# Editing a minibinder against a TIR domain-containing protein

The target is a TIR domain-containing protein from Pseudomonadota.

Target sequence: MAESLFRIQTRTQFHEALLAAIEEAAYGGWPELRLCDGDYADWPLGDRRFVAALERWVTSRRRLVLLASTFDDVARRHARWVAWRKPWSHVVECRVNEEASELPCLLHAPGNLHLELVDRTTYRGTVSRERSDLVRGREIFDAVLQRSMPAFPATTAGL

Starting binder: NQEENLIKAIIYNIFRLEELIYLYRKYKKEGKKKKAEEAFEDIIKVLDAIEVFIEQLKEALKQ

Computed backbone of the complex, before any changes:
């Protein structure tokens, strides 16, 4: 019986939870992954294992959405991810939301999984498959998405 | 242009590397094992990012 709720308490647990979510998405053929964070600076986006998991997950029928306040750190820190997503510009959508004072830190797979940090500085958060969390997670993401604009186009390498 | 942006990214990461090496040494001296471990992990990630950007710069210079 799969655990419906798991707590994140460290940076390592956060990184491994993100990787595990992408691996599960690849195994399960999940059609959509949604990410949100102010800057992704401390995310494992550019890590070899993380990009390899995305490569196993991605097909032309998938959708990956990244919401952020800025993509500067993605462009400067996560070189492997930036290179990886170039042929996938029809799958990967990057968007900026500058209206919110602080963006939530989350990974949401509609109908499947919601991963969220409640405290970015201590890496405290949860990974949940409970229906109430999946509904809440979708609503949180949709609210931020609604007031976002396209950003970080693949053809300019992040300029 | 692409070359200039790649150079800027490399320079950015070189400064990050210097800062992270300083922090690693500081945390080790202070006995802060968890913070030192995280700094070391970040050093490895920065070196990997620099390598990727250098590969991209080499390709850009072939044009």
């Amino acid at each position: 019986m799969a655990e419906s709720l798991f707590r994140i308490q460290t940076r390592t647990q956060f990184h491994e939870a993100l990787l595990a979510a992408i691996e599960e998405a690849a195994y399960g053929g999940w059609p959509e992954l949604r990410l949100c964070d102010g800057d992704y600076a401390d995310w494992p986006l550019g890590d070899r294992r993380f990009v390899a998991a995305l490569e196993r997950w991605v097909t032309s029928r998938r959708r990956l959405v990244l919401l952020a306040s800025t993509f500067d750190d993605v462009a400067r820190r996560h070189a492997r991810w930036v290179a990886w997503r170039k042929p996938w510009s029809h799958v990967v959508e990057c968007r900026v939301n500058e209206e919110a004072s602080e963006l939530p830190c989350l990974l949401h797979a509609p109908g499947n999984l919601h991963l969220e940090l409640v405290d970015r500085t201590t890496y405290r958060g949860t990974v949940s498959r409970e229906r109430s969390d999946l509904v809440r997670g979708r609503e949180i993401f949709d609210a931020v998405l609604q007031r976002s604009m396209p950003a970080f186009p693949a053809t300019t390498a992040g300029l | 242009n692409q070359e200039e942006n790649l150079i800027k990214a490399i320079i950015y990461n070189i400064f990050r590397l210097e800062e992270l090496i300083y922090l690693y040494r500081k945390y080790k001296k202070e006995g802060k094992k968890k913070k030192a471990e995280e700094a070391f992990e970040d050093i490895i990630k920065v070196l990997d990012a620099i390598e990727v950007f250098i590969e991209q710069l080499k390709e850009a210079l072939k044009q």

All structures and binding outcomes here are computed predictions, not measurements.

## Across from the target's R76, R77 and A79

The first variant is N13R/A49T. In the parent, initially the starting binder, N13 on helix 1 hydrogen-bonds to the backbone of target R76, and A49 on helix 2 grazes target R77 and A79. The variant's affinity is estimated to be far lower than the parent's. No reliable binding arrangement emerges, so its contacts cannot be read. An arginine may be unwelcome beside the target's own arginines, but either edit could be responsible.

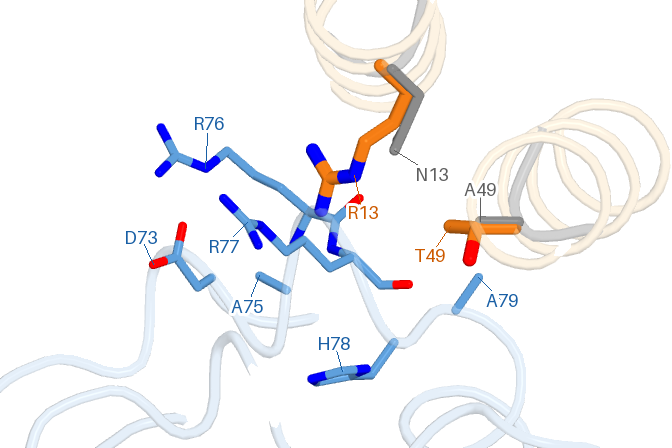
N13R/A49T overlaid on the parent's pose near target R76, R77 and A79, with old side chains gray, new ones orange and target residues blue. Here and below, any dashes link polar atoms that lie close in one sampled model; some don't hold up in repeat predictions, and the text doesn't count them.

## Helix 2 and the target's R11

E38I/V52I edits both ends of helix 2's binding face. E38 rests against target R11 and hydrogen-bonds to it through its own backbone, while V52 sits on target A79. By the model's reckoning, the variant binds about as well as the parent, which stays. I38 still touches R11 and I52 additionally reaches target R80, but the hydrogen bond disappears, as does binder E41's salt bridge to R11. Gains and losses may cancel.

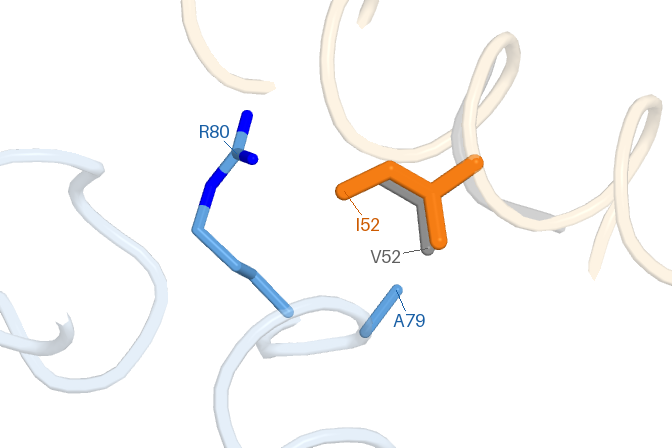
V52I beside target A79 and R80.

D42L/A49V replaces binder D42, which forms a salt bridge with target R11, and the lightly engaged A49. The predicted effect on target engagement is a large reduction, so the parent stays. V49 settles against target R77, but L42 only skims R11, and binder E38 and E41 lose their contacts with R11 too. Leucine cannot pair with a charge, so removing the aspartate may unsettle the whole cluster, though V49 could also contribute.

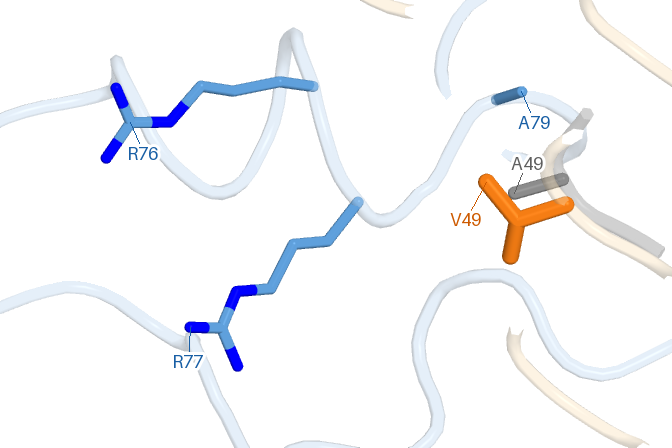
A49V with target R76, R77 and A79.

E38Y/Q56L changes E38, on target R11, and Q56, which brushes target A79 and A83. With these edits, the binder is expected to bind more strongly, and the variant becomes the parent. Y38 keeps the contacts with R11, adds a hydrogen bond to R11's backbone and lies against target Y123. L56 meets A83, and binder K45 gains a hydrogen bond to target H15. Tyrosine's broad ring and leucine's nonpolar surface both plausibly help.

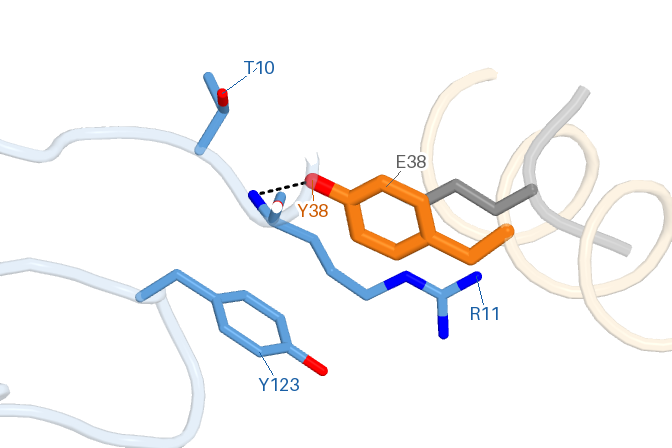
E38Y among target T10, R11 and Y123.

## Helix 1 and the target's R76 and R77

In Y12H/K45Q, the outgoing Y12 leans on target R76 and hydrogen-bonds to R77. K45 forms a salt bridge with target D47 and bonds to H15, but sits near the like-charged R11. The prediction is reduced binding, and the parent stays. H12 keeps only the R76 contact and Q45 just grazes H15, although binder Q2 and N5 pick up target L159 and G158. Histidine's smaller ring may be unable to span both arginines.

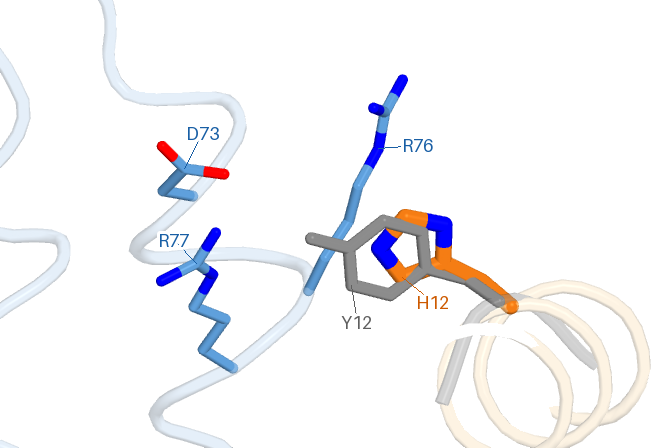
Y12H near target D73, R76 and R77.

L6Y/Y12E changes the same tyrosine together with L6, which has no consistent target contact. The modelled hold is looser, so neither edit is kept. Y6 reaches target L159, and E12 lies along R76 and forms a salt bridge with it, but position 12 again loses R77. A complementary charge apparently does not replace a large ring here, though Y6 may share the blame.

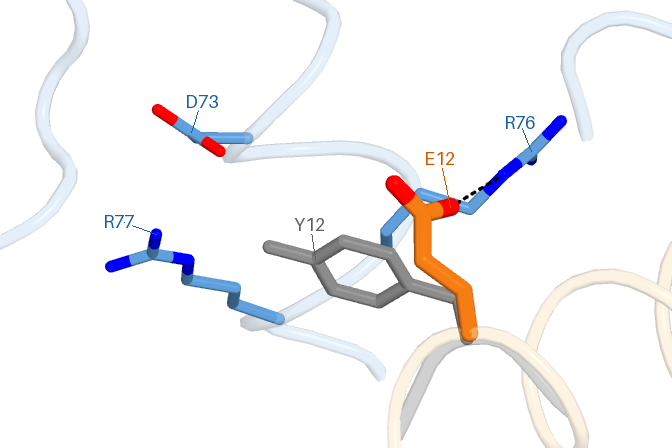
Y12E near target D73, R76 and R77.

## Around the target's R11, A79 and L159

Y38F/E41R/F53W edits Y38, which contacts target R11 and Y123; E41, which pairs with R11; and F53, which lies over target R76 and A79. Estimated affinity falls far below that of the parent, which stays. W53 adds a bond to R76's backbone and reaches target V82 and L159, but F38 hardly meets R11 and R41 only brushes target T12. Removing the hydroxyl and placing a positive charge near R11 probably cost more than any gain from tryptophan.

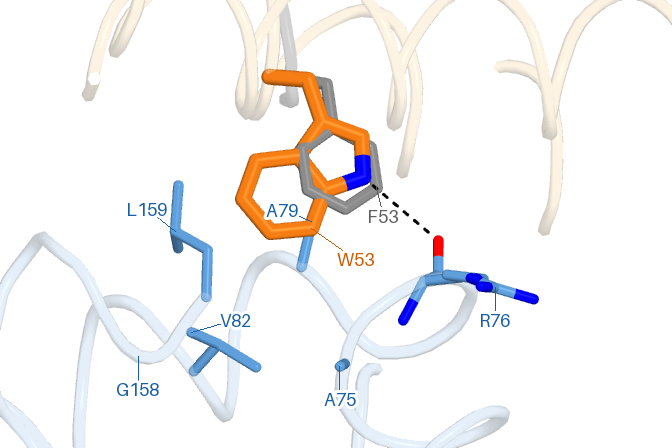
F53W with target R76, A79, V82 and L159.

A9L/F15K changes two helix 1 residues, neither in steady contact with the target. The model rates this variant a stronger binder, and it becomes the parent. L9 fits against target R76 and L159, and binder K45 gains packing against target D47. K15 makes no lasting contact. Leucine filling space that alanine leaves empty is the likelier explanation, though the edits are not tested apart.

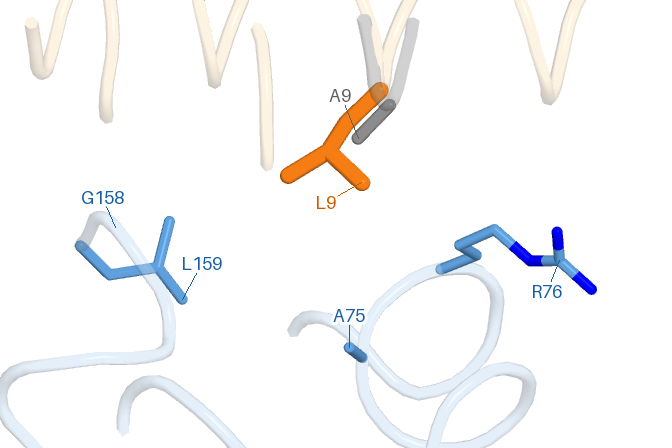
A9L with target A75, R76, G158 and L159.

L9I/F53Y alters L9 and F53, which both now touch target R76 and L159, with F53 also covering A79. Predicted engagement is reduced, and the parent stays. Both new residues keep these contacts, and Y53 adds hydrogen bonds to the target backbone from A75 through A79, while binder K45 loses its packing on D47. The contacts do not readily explain the decline. Burying a hydroxyl has a cost, and isoleucine suits helices less well than leucine, so either might matter.

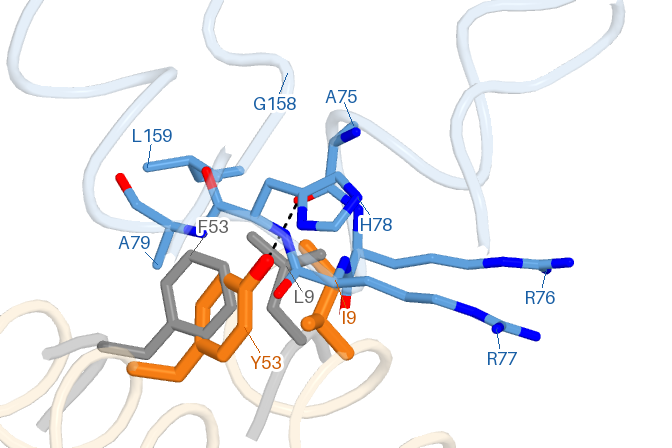
L9I/F53Y beside target A75 through A79, G158 and L159.

Y12W/K45A/A49N replaces Y12, on target R76 and R77; K45, which engages target H15 and D47 near R11; and A49, which skims R77 and A79. So edited, the binder is expected to bind more strongly, and it becomes the parent. W12 lies against both R76 and R77, without tyrosine's hydrogen bond. N49 bonds to the backbone of R76 and A79 and rests on R77. A45 gives up lysine's contacts, along with its possible repulsion of R11. The results at position 12 suggest that covering both arginines matters more than the hydrogen bond, but these three edits share the credit.

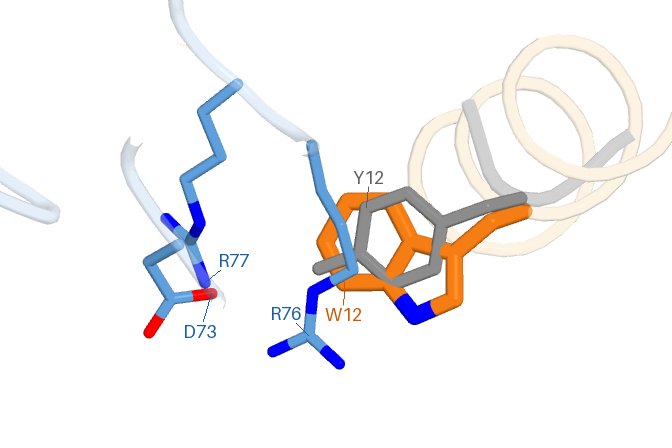
Y12W near target D73, R76 and R77.

## Helix 2, from the target's T10 to its A79

K34Q/E37Q neutralizes K34 and E37, which lightly touch target T10 and T12, respectively. The prediction is essentially unchanged binding, and the parent stays. Q34 still brushes T10, and Q37 has no regular partner. These peripheral charges seem to contribute little.

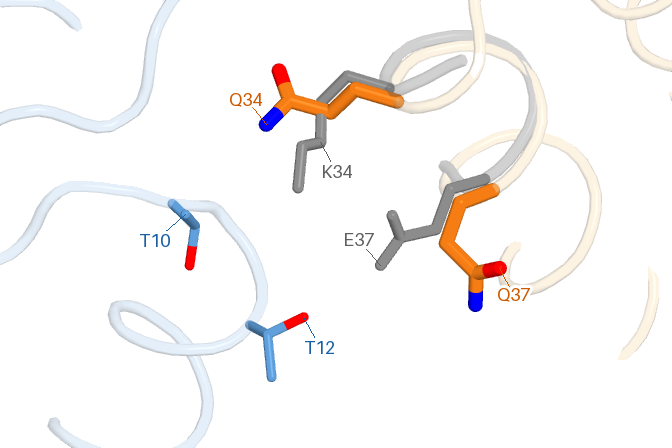
K34Q/E37Q with target T10 and T12.

E41R/N49L/F53M replaces E41, paired with target R11; N49, bonded to the target backbone; and F53, on target R76, A79 and L159. The computed hold is much looser, and the parent stays. The binder adopts a different pose: R41 bonds to the backbone of target A75 and R76, L49 lies on A83 and W84, and M53 grazes E55. Changing so many interface residues at once probably dislodges it, so the new contacts say little about the original site.

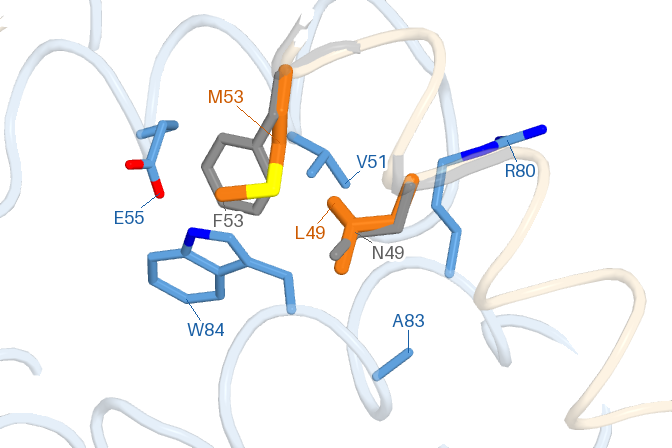
N49L/F53M near target E55, R80, A83 and W84, with the parent superimposed on the variant's pose.

E18M/K34Q changes E18, on helix 1 with no regular target partner, and K34, which skims target T10. Estimated affinity is close to the parent's, and neither edit is kept. Neither new residue contacts the target consistently, which fits both positions lying outside the core interface.

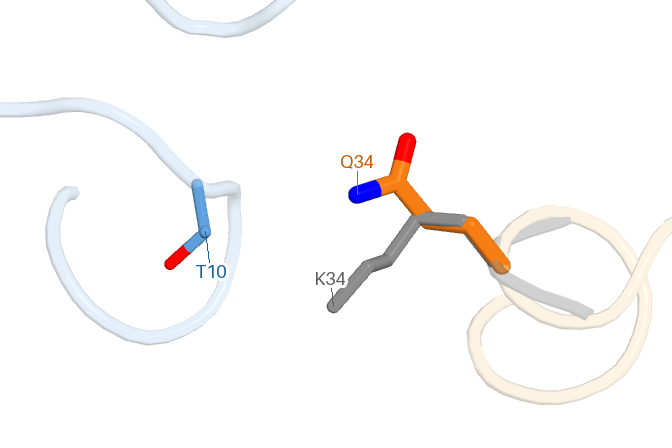
K34Q beside target T10.

## Opposite the target's R11 and R77

E41D/D42E swaps the lengths of the two binder acids that form salt bridges with target R11. Binder D42 also sits near the target's own D42. By the model's reckoning, the variant is a weaker binder, and the parent stays. Both salt bridges vanish, and E42 remains near the like charge. Binder Y38 loses its hydrogen bonds with R11 and its contact with Y123, bonding to target D42 instead. Added packing by binder N49 and L56, on target A79 and A83, evidently does not compensate. The charges are unchanged, so side-chain reach probably matters.

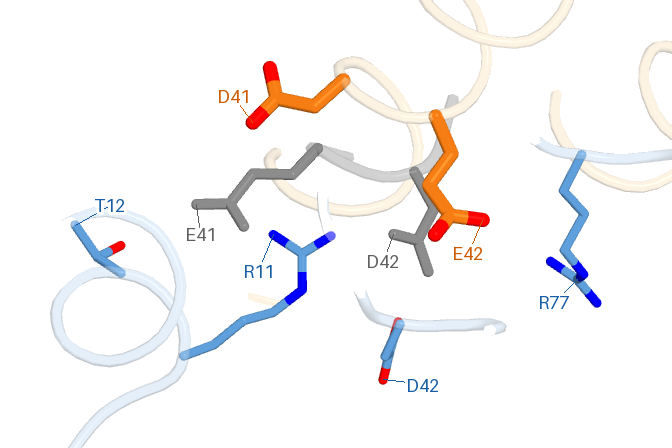
E41D/D42E with target R11, T12, D42 and R77.

R16I/N49I replaces R16, close to the like-charged target R77, and N49, bonded to the backbone of target R76 and A79. Predicted engagement drops sharply, and the parent stays. The model cannot place this binder with confidence. Isoleucine cannot make asparagine's side-chain hydrogen bonds, and like threonine and valine it branches near the backbone, which may crowd this site. A contribution from R16I cannot be excluded.

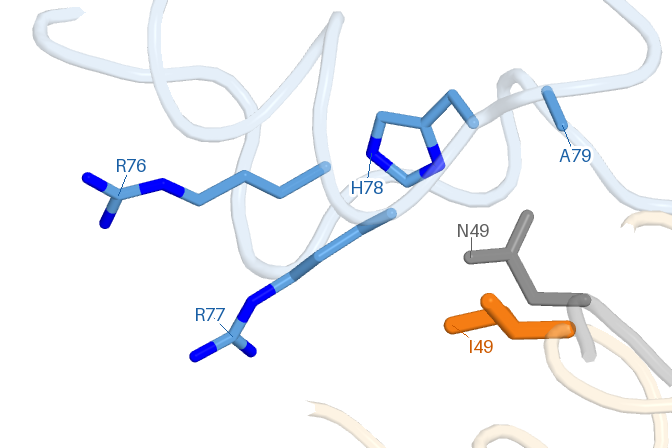
N49I with target R76, R77, H78 and A79.

E41D/I44L/L61I shortens E41, a salt-bridge partner of target R11, and changes I44 and L61, neither in steady target contact. This variant is expected to bind about as strongly as the parent, which stays. D41 only brushes R11, while L44 and I61 remain unengaged. The salt bridge from position 41 thus looks dispensable, suggesting that D42E, alone or in combination, accounts for the decline with E41D/D42E.

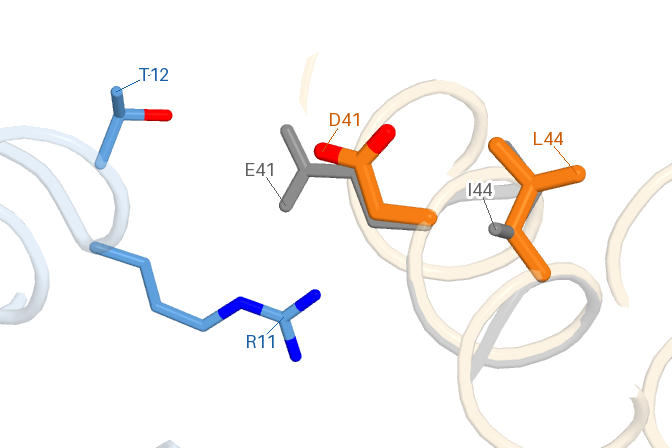
E41D/I44L with target R11 and T12.

## The whole interface

The best design carries A9L/Y12W/F15K/E38Y/K45A/A49N/Q56L. It is predicted to bind far better than the starting binder, with a confidently modelled interface.

Final binder: NQEENLIKLIIWNIKRLEELIYLYRKYKKEGKKKKAEYAFEDIIAVLDNIEVFIELLKEALKQ

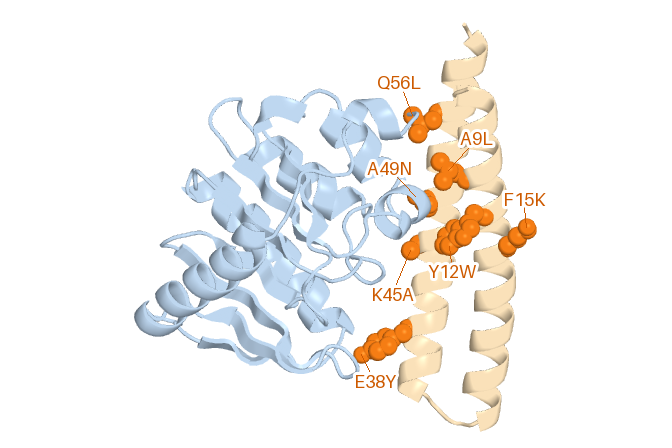
The whole complex, with the target pale blue, the binder pale orange and side chains that differ from the start as orange spheres.

At the target's R76, R77, A79 and L159, the predictions favor broad packing surfaces: binder L9 on R76, W12 across both arginines, and F53 on R76, A79 and L159, with L6 and V52 alongside. They also favor short amide side chains, N13 and N49, that bond to the target backbone.

At target R11, they favor tyrosine at binder position 38 and aspartate at 42, while 41 tolerates either acid. Binder D48 pairs with target R48 and R80, although its importance is untested. Positions 18, 34, 37, 44 and 61 appear tolerant, and 45 needs no salt bridge.

The predictions disfavor variants with arginine at 13 or 41, histidine or glutamate at 12, leucine or glutamate at 42, any tested replacement of F53, or threonine, valine, leucine or isoleucine at 49. Because every variant combines edits, these preferences remain inferences about the individual positions.